Designing a nanobody against a colicin/pyocin immunity protein

The target is a colicin/pyocin immunity protein from Gammaproteobacteria, and the binder is a nanobody of 124 residues. The structures and binding effects described here may be plausible, but all are computed and none is measured.

Target sequence: MNIQDEFKFLVSELLAVPDEVRETEILERLDYLSPDPEYTDYIYHSDEFVNEDGNFDLERYTIKVFSYKPTEFGGR

Starting nanobody: QVQLVESGGSLVQPGGSLRLSCAASGRTSGIDVMGWFRQAPGKEREFVAAIYRNRKLKNYADSAKGRFTLSRDNTKNTVYLQMNSLKPDDTAVYYCAAKFIYRSGGKRTSEMYWGQGTQVTVSS

Co-folded model of the target and the binder:
């Protein structure tokens, strides 16, 4: 299974309001799959990826997460 | 410490419409998500629709898309489910749910509260 496909599937399931046990399982797996450590902020605390009709733009969100580049600290 | 009161469940003919209401009371300021689930006899409870508090985000199960519309009156902490083009397969007890999402000890956690349910029956 493609990593990004699994990520999208699990995010879709997360949006379907899982119970506490299932939510924990989903988030633990997503933590492993996601290159962006702040990926949940775009789901829970931001409308950046929410379309005007209220639907979550899963494709654009996934592209953003998997394009993540760690912040480079200044020179040594 | 939140109470959810559902109303609007009824008997309706195929093709008909119903509007379900769910009013939240108590400590409602912490609610992050409100939504609807349903359970038919002999089946597992399934997600129908949800709306995220103070945000535009809505999500619908595939079986509800195009037929059901979720809306919220934030001033009254009430959500509505408008159900159109009802089918016999929509027959179920419909439950309102509220989810609180918060961090505890650096981990994300949640709690869900449920209403008593309201019966929707689609039959000729």
């Amino acid at each position: 299974m493609n990593i990004q496909d699994e990520f999208k599937f699990l995010v879709s399931e997360l949006l379907a309001v899982p119970d506490e046990v299932r939510e924990t399982e989903i988030l633990e797996r997503l933590d492993y799959l996601s290159p962006d450590p702040e990926y949940t902020d775009y789901i829970y605390h931001s409308d950046e990826f929410v379309n005007e009709d209220g639907n979550f733009d899963l494709e654009r969100y996934t592209i953003k997460v998997f394009s993540y580049k760690p912040t480079e600290f200044g020179g040594r | 410490q939140v109470q959810l009161v559902e109303s609007g469940g009824s008997l309706v003919q195929p093709g008909g419409s119903l509007r379900l209401s769910c009013a939240a009371s108590g400590r409602t300021s912490g609610i992050d998500v409100m939504g609807w689930f349903r359970q038919a006899p002999g089946k597992e409870r399934e997600f129908v629709a949800a709306i995220y508090r103070n945000r535009k985000l809505k999500n619908y199960a595939d079986s509800a898309k195009g037929r059901f519309t979720l809306s919220r009156d934030n001033t009254k902490n009430t959500v509505y489910l408008q159900m159109n083009s009802l089918k016999p397969d929509d027959t179920a007890v419909y439950y309102c749910a509220a989810k609180f999402i918060y961090r505890s000890g650096g981990k994300r956690t949640s709690e869900m509260y449920w209403g008593q349910g309201t019966q929707v029956t689609v039959s000729s």

Residues are numbered sequentially along each chain, without an antibody numbering scheme. The starting design sits on the target through two loops, CDR2 and CDR3, and part of its framework. Framework residues Phe37 and Phe47 cover the target's Val17, with Phe47 also touching Ala16. In CDR2, Arg55 reaches the target's stretch from Ile43 to Asp47, Lys56 and Leu57 rest against the target's Val50, and Lys58 and Asn59 hydrogen-bond to the target backbone at Gly54 and Leu15. In CDR3, Lys99 and Ser110 engage the target's Glu23, Ile101 and Arg108 lie against the target's Tyr44, and Met112 adds to the cover over Val17.

Every swap is made in the nanobody. Each variant is compared with the parent sequence, meaning the best design up to that point.

1. As a result of swapping valine 33 to isoleucine and threonine 109 to arginine, predicted affinity is neither gained nor lost. In CDR1, Ile33 presses on the target's Val17, which valine only grazes. In CDR3, Arg109 trades a faint touch on the target's Glu23 for a salt bridge to Glu20. Both contacts look sensible, yet they bring no net benefit, and the parent sequence stays.

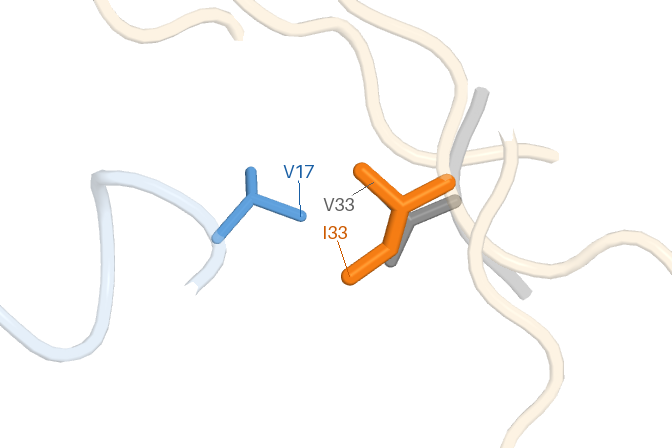
Valine 33 to isoleucine beside the target's Val17, with the old side chain in gray, the new one in orange and target residues in blue. Here and below, any dashes link polar atoms that lie close in one sampled model; a bond that most other predictions lack is treated as absent in the text.

2. When arginine 55 to glutamine and threonine 109 to lysine are introduced, predicted binding is weakened. The variant has no reliable pose, so its contacts cannot be read. In the parent, Arg55 forms a salt bridge with the target's Asp47 and hydrogen-bonds to the backbone of Ile43, Tyr44 and Ser46. Shorter, neutral glutamine probably cannot do all this, though Lys109 may share the blame.

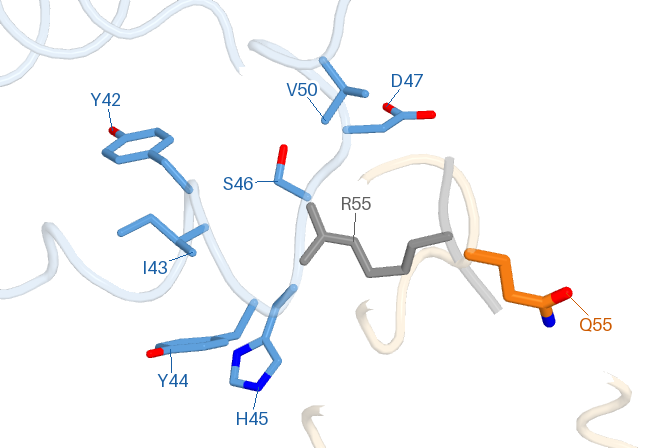
Arginine 55 to glutamine, with the target's Tyr42 through Asp47 and Val50.

3. The computed verdict on arginine 55 to histidine with serine 110 to glutamate is greatly reduced binding. No dependable pose emerges. Histidine lacks arginine's reach and is mostly uncharged, while glutamate puts a negative charge where Ser110 hydrogen-bonds to the target's acidic Glu23. Either could be costly.

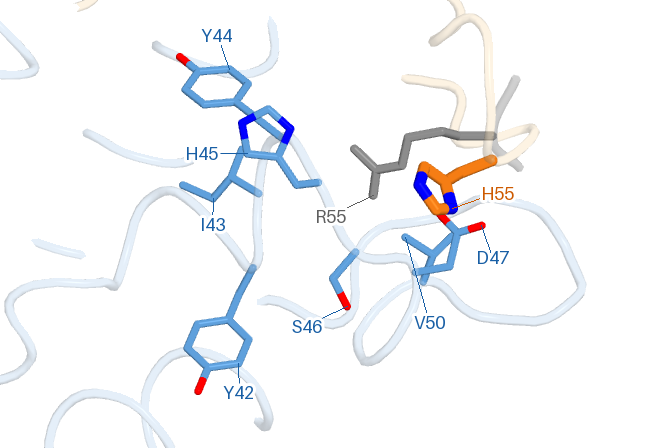
Arginine 55 to histidine, laid onto the parent's pose, with the target's Tyr42 through Asp47 and Val50.

4. With alanine 50 to proline and threonine 109 to valine, predicted affinity is lost relative to the parent. The placement becomes uncertain. The original residues only brush the target, at Val17 and Glu23 respectively, so lost contacts explain little. Proline may distort the strand leading into CDR2.

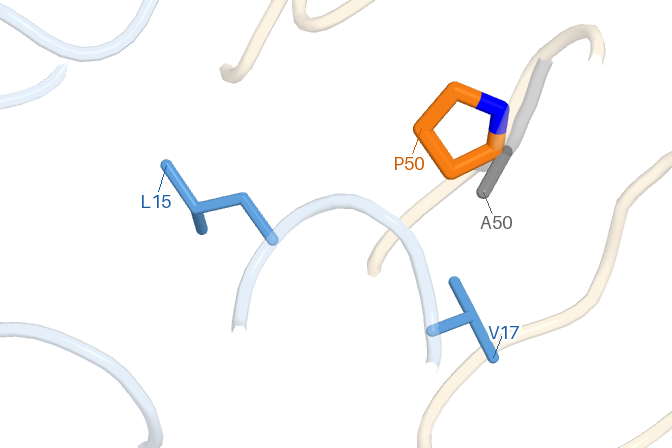
Alanine 50 to proline, laid onto the parent's pose, near the target's Leu15 and Val17.

5. When arginine 55 to tyrosine and lysine 99 to tyrosine enter the parent sequence, modelled binding is severely weakened. The model cannot settle on a pose. Lys99 ordinarily lies along the target's Val17, hydrogen-bonds to the Pro18 backbone and pairs with Glu23. The two swaps remove both of the parent's salt bridges, a likely penalty on such an acidic surface.

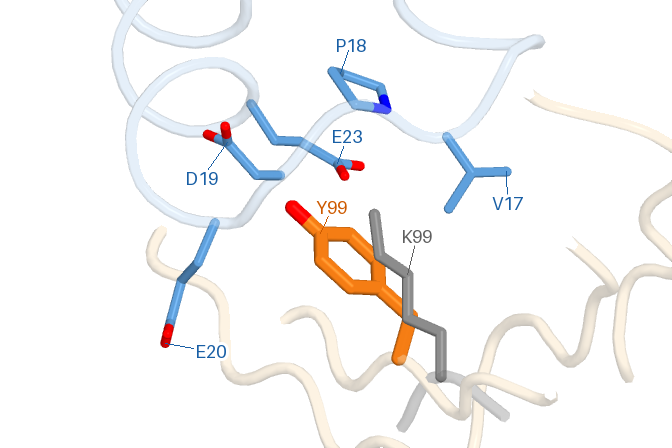
Lysine 99 to tyrosine, with the target's Val17 through Glu20 and Glu23.

6. For leucine 57 to aspartate with arginine 108 to tyrosine, the predicted verdict is much poorer binding. No trustworthy pose is found. Leu57 normally nestles against the target's Val50 and Phe56, nonpolar surroundings that should suit a carboxylate badly. Tyrosine also displaces an arginine that touches the target's Leu27, Thr40 and Tyr44, and the two effects cannot be separated.

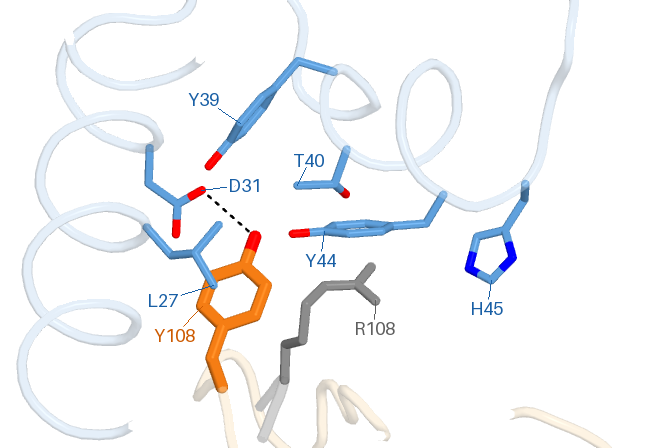
Arginine 108 to tyrosine, with the target's Leu27, Asp31, Tyr39, Thr40, Tyr44 and His45.

7. Following arginine 108 to glutamine and serine 110 to arginine, predicted affinity neither rises nor falls. Gln108 keeps no steady hold on the target. Arg110, however, lies against the target's Glu23, turns serine's hydrogen bond into a salt bridge and also bonds to Thr24, while Arg55 settles against the target's Asp47. Gains and losses may cancel, and the parent is kept.

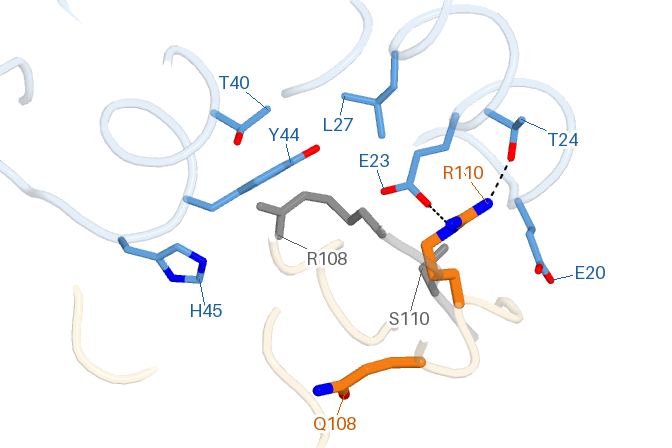
Serine 110 to arginine and arginine 108 to glutamine, with target residues including Glu23, Thr24, Leu27, Thr40 and Tyr44.

8. When tyrosine 52 to glycine and leucine 57 to asparagine are introduced, predicted binding is weakened sharply. The pose is unresolved. Tyr52 only skims the target's Leu14 and Leu15, but glycine could loosen CDR2. Asparagine meanwhile brings a polar group to leucine's nonpolar site by the target's Val50 and Phe56.

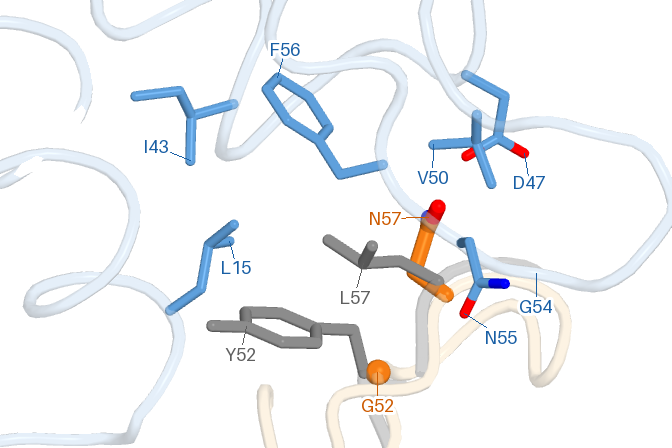
Leucine 57 to asparagine and tyrosine 52 to glycine, laid onto the parent's pose, with target residues including Leu15, Val50 and Phe56.

9. The modelled verdict on arginine 55 to alanine with serine 110 to arginine is far weaker binding. No convincing pose remains. Since Arg110 is tolerated in variant 7, suspicion falls on Ala55, whose methyl group can neither pair with the target's Asp47 nor hydrogen-bond to the neighbouring backbone.

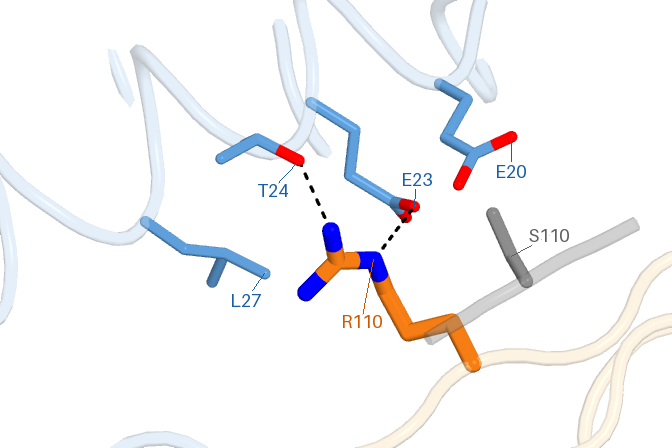
Serine 110 to arginine, with the target's Glu20, Glu23, Thr24 and Leu27.

10. As a result of arginine 55 to threonine and lysine 56 to arginine, predicted affinity is gained. Thr55 gives up arginine's polar bonds and fits against the target's Tyr44, His45 and Ser46. Arg56 keeps lysine's contact with the target's Val50, takes over the Asp47 salt bridge, bonds to Asp47 through the backbone, and hydrogen-bonds to the main chain of Val50 and Asn51. Elsewhere, Arg108 gains a salt bridge to the target's Asp41, and Leu57 loses touch with Val50. The swaps appear to cooperate: the earlier replacements of Arg55 offered no neighbouring arginine to inherit its role. This variant becomes the parent sequence.

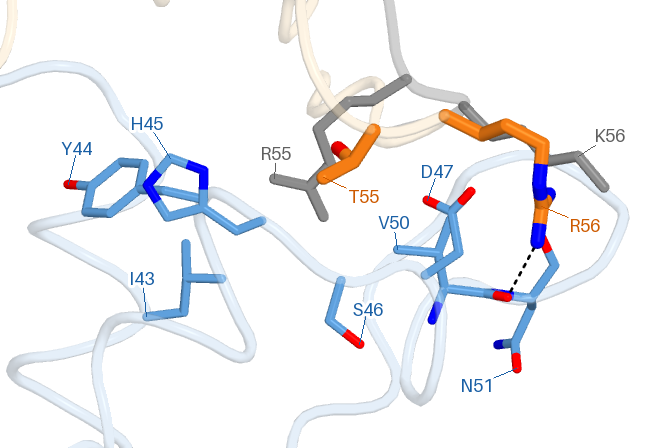
Lysine 56 to arginine and arginine 55 to threonine, with the target's Ile43 through Asp47, Val50 and Asn51.

11. When valine 33 to isoleucine and threonine 55 to arginine are made in this new parent, computed binding is weakened. Ile33, like valine, scarcely reaches the target's Val17. Arg55 recovers its backbone bonds and its salt bridge to the target's Asp47, and Leu57 regains Val50. However, Arg56 no longer lies against Asp47, and Tyr52 loses a hydrogen bond that the parent makes to the target's Leu15 backbone. Two adjacent arginines may be competing for one aspartate.

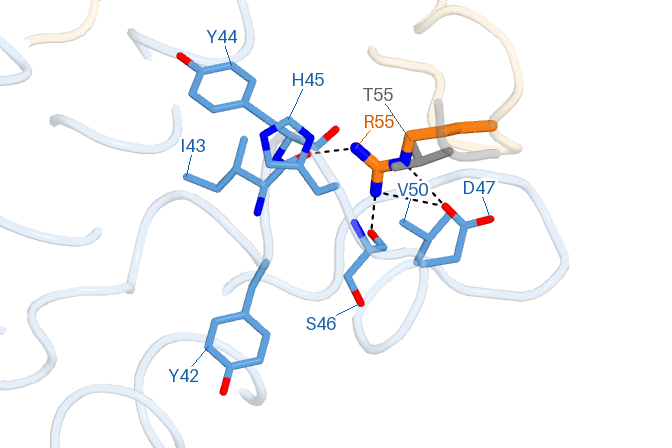
Threonine 55 to arginine, with the target's Tyr42 through Asp47 and Val50.

12. The predicted verdict on threonine 55 to asparagine with leucine 57 to isoleucine is greatly reduced binding. The variant cannot be placed with confidence. Asparagine may fit the target's Tyr44 to Ser46 less snugly, and isoleucine, branching nearer the backbone, may meet the target's Phe56 poorly. Even conservative swaps can carry a heavy cost.

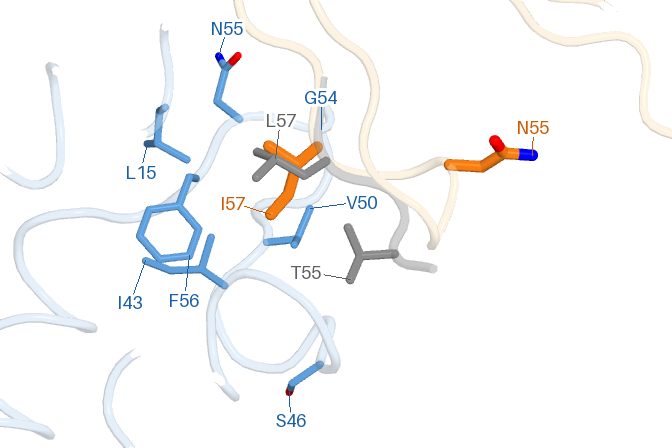
Leucine 57 to isoleucine and threonine 55 to asparagine, with target residues including Ile43, Ser46, Val50 and Phe56.

13. With leucine 57 to tyrosine and serine 110 to isoleucine, a great deal of predicted affinity is lost. Tyr57 contacts the target's Leu15 instead of Phe56. Ile110 gives up the hydrogen bond to the target's Glu23 and lies against Glu23, Thr24 and Leu27. The nanobody's Asp32, Val33 and Arg108 pick up the target's His45, Tyr44 and Asp31, respectively. But Phe37 leaves the target's Val17, Thr55 leaves Tyr44, and Lys58 loses its backbone bond to Gly54. Such scattered changes suggest that the whole nanobody shifts into a poorer fit.

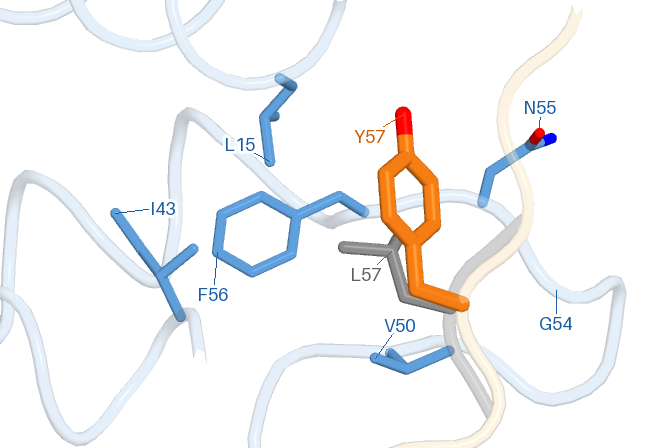
Leucine 57 to tyrosine, with the target's Leu15, Ile43, Val50 and Gly54 through Phe56.

14. When leucine 57 to tyrosine is introduced along with lysine 58 to phenylalanine, modelled binding is strongly weakened. No firm pose results. Lys58 binds the target's Gly54 backbone to backbone, which phenylalanine could in principle also do. The bulky Tyr57, shared with the previous variant, is therefore the likelier cause.

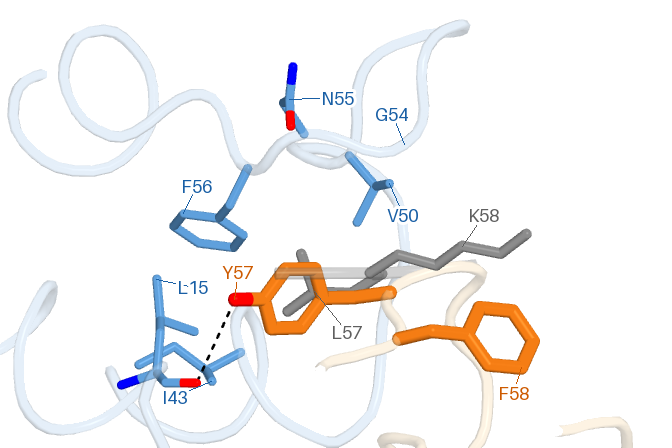
Leucine 57 to tyrosine and lysine 58 to phenylalanine, with target residues including Leu15, Gly54 and Phe56.

15. For arginine 56 to lysine with leucine 57 to valine, the computed verdict is much weaker binding. The pose is again uncertain. Lysine keeps the charge but probably cannot span the target's Asp47, Val50 and Asn51 as arginine's broad tip does, and Arg55 is no longer there to compensate. Valine may also fall short of the target's Phe56.

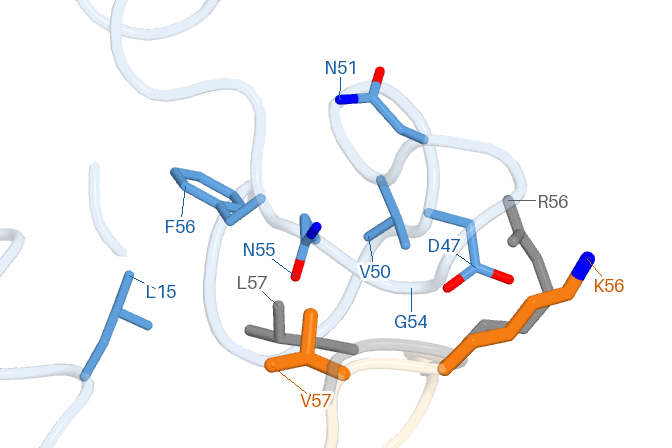
Arginine 56 to lysine and leucine 57 to valine, with target residues including Asp47, Val50, Asn51 and Phe56.

16. As a result of arginine 108 to leucine and methionine 112 to leucine, predicted affinity rises. Leu108 surrenders a hydrogen bond to the target's Thr40 and the salt bridge to Asp41, and rests on Thr40 and Tyr44. Leu112 leaves methionine's contact with the target's Val17 for Asp19 and makes a backbone hydrogen bond to Glu20. Compact nonpolar contact may be worth more here than an exposed salt bridge, though neither swap is tested alone. Both are carried into the new parent.

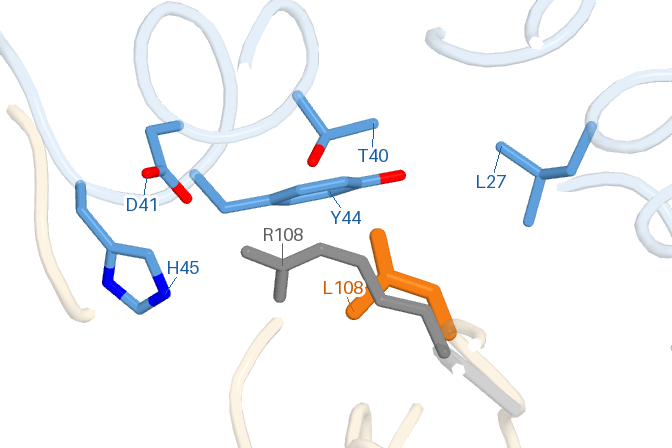
Arginine 108 to leucine, with the target's Leu27, Thr40, Asp41, Tyr44 and His45.

17. When lysine 99 to arginine and threonine 109 to arginine are introduced, predicted binding is weakened. Arg99 keeps lysine's contacts with the target's Val17, Pro18 and Glu23 and leans further on Glu23, while Leu112 gains contact with Glu20. Arg109 finds no lasting partner, but threonine had little to lose. The contacts do not explain the decline.

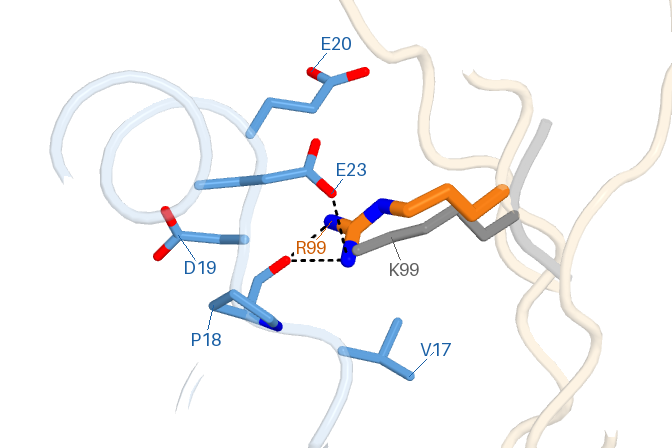
Lysine 99 to arginine, with the target's Val17 through Glu20 and Glu23.

18. The modelled verdict on valine 33 to tyrosine with asparagine 54 to phenylalanine is sharply reduced binding. No credible pose is obtained. Val33 only grazes the target's Val17, and Asn54 the target's Tyr44 and His45. Light contact need not mean spare room, and the aromatic rings may crowd the interface.

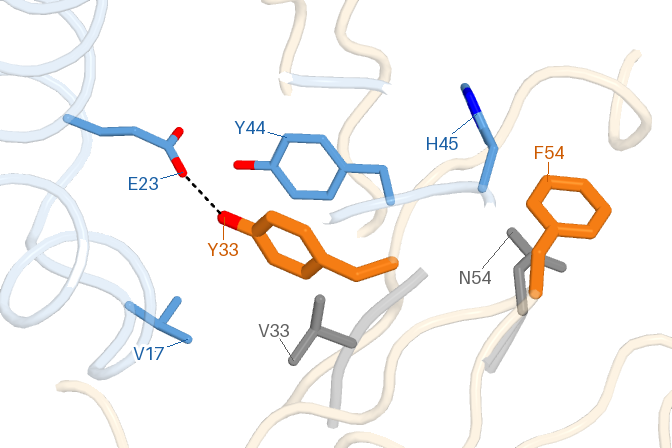
Asparagine 54 to phenylalanine and valine 33 to tyrosine, with the target's Val17, Glu23, Tyr44 and His45.

19. With isoleucine 101 to leucine and threonine 109 to arginine, predicted affinity is gained. Leu101 lies on the target's Tyr44 as isoleucine does, Arg109 merely brushes the target's Glu23 as threonine does, and Lys99 loses its hydrogen bond to the target's Pro18 backbone. These contacts do not account for the gain. Leucine may fit the ring better, or the added charge may suit the acidic surface, although Arg109 brings no evident benefit in variants 1 and 17. Both swaps are kept.

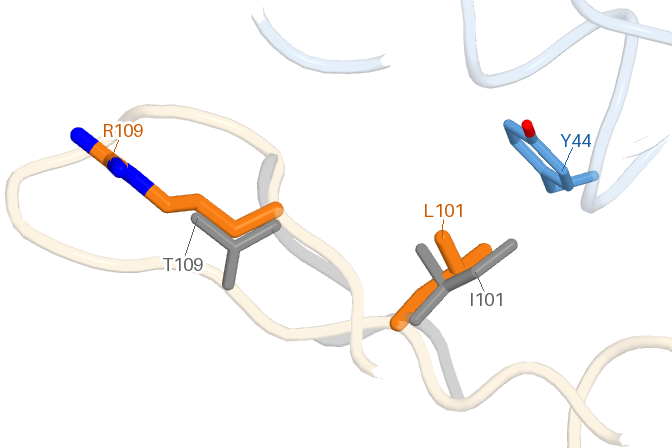
Isoleucine 101 to leucine and threonine 109 to arginine, with the target's Tyr44.

Variant 19 is the best design overall. It carries Thr55, Arg56, Leu101, Leu108, Arg109 and Leu112, has a confidently modelled interface, and is predicted to bind far better than the starting design.

Final nanobody: QVQLVESGGSLVQPGGSLRLSCAASGRTSGIDVMGWFRQAPGKEREFVAAIYRNTRLKNYADSAKGRFTLSRDNTKNTVYLQMNSLKPDDTAVYYCAAKFLYRSGGKLRSELYWGQGTQVTVSS

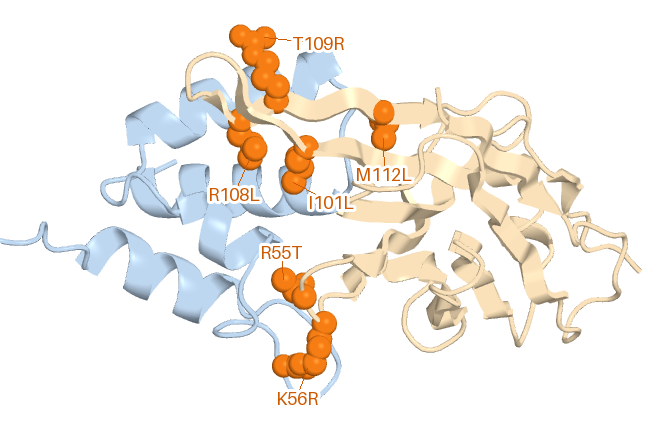
The final complex, with the target in pale blue, the nanobody in pale orange and the changed side chains as orange spheres.

What does this target want from a binder? In CDR2, the predictions favor one arginine for the target's Asp47 and the nearby backbone, best placed at position 56 with a compact threonine at 55. They favor leucine at 57 against the target's Phe56, since every variant replacing it fares far worse, though always with a second swap. Tyr52, Lys58 and Asn59 complete the loop's grip by hydrogen-bonding to the target backbone at Leu15 and Gly54.

In CDR3, the predictions favor leucines at 101 and 108 around the target's Tyr44, with Leu108 also reaching Leu27 and Thr40. They favor lysine at 99 and a hydrogen-bond donor such as serine at 110 for the target's Glu23, and leucine at 112 beside Glu20. Framework Phe37 and Phe47 remain the cover for the target's Val17 and Ala16.

Because all swaps come in pairs, the cautions are inferences. The predictions argue against leaving the target's Asp47 without an arginine, placing arginines at both 55 and 56, adding negative charge at 57 or 110, and forcing proline into 50 or aromatic rings into 33, 54 or 57.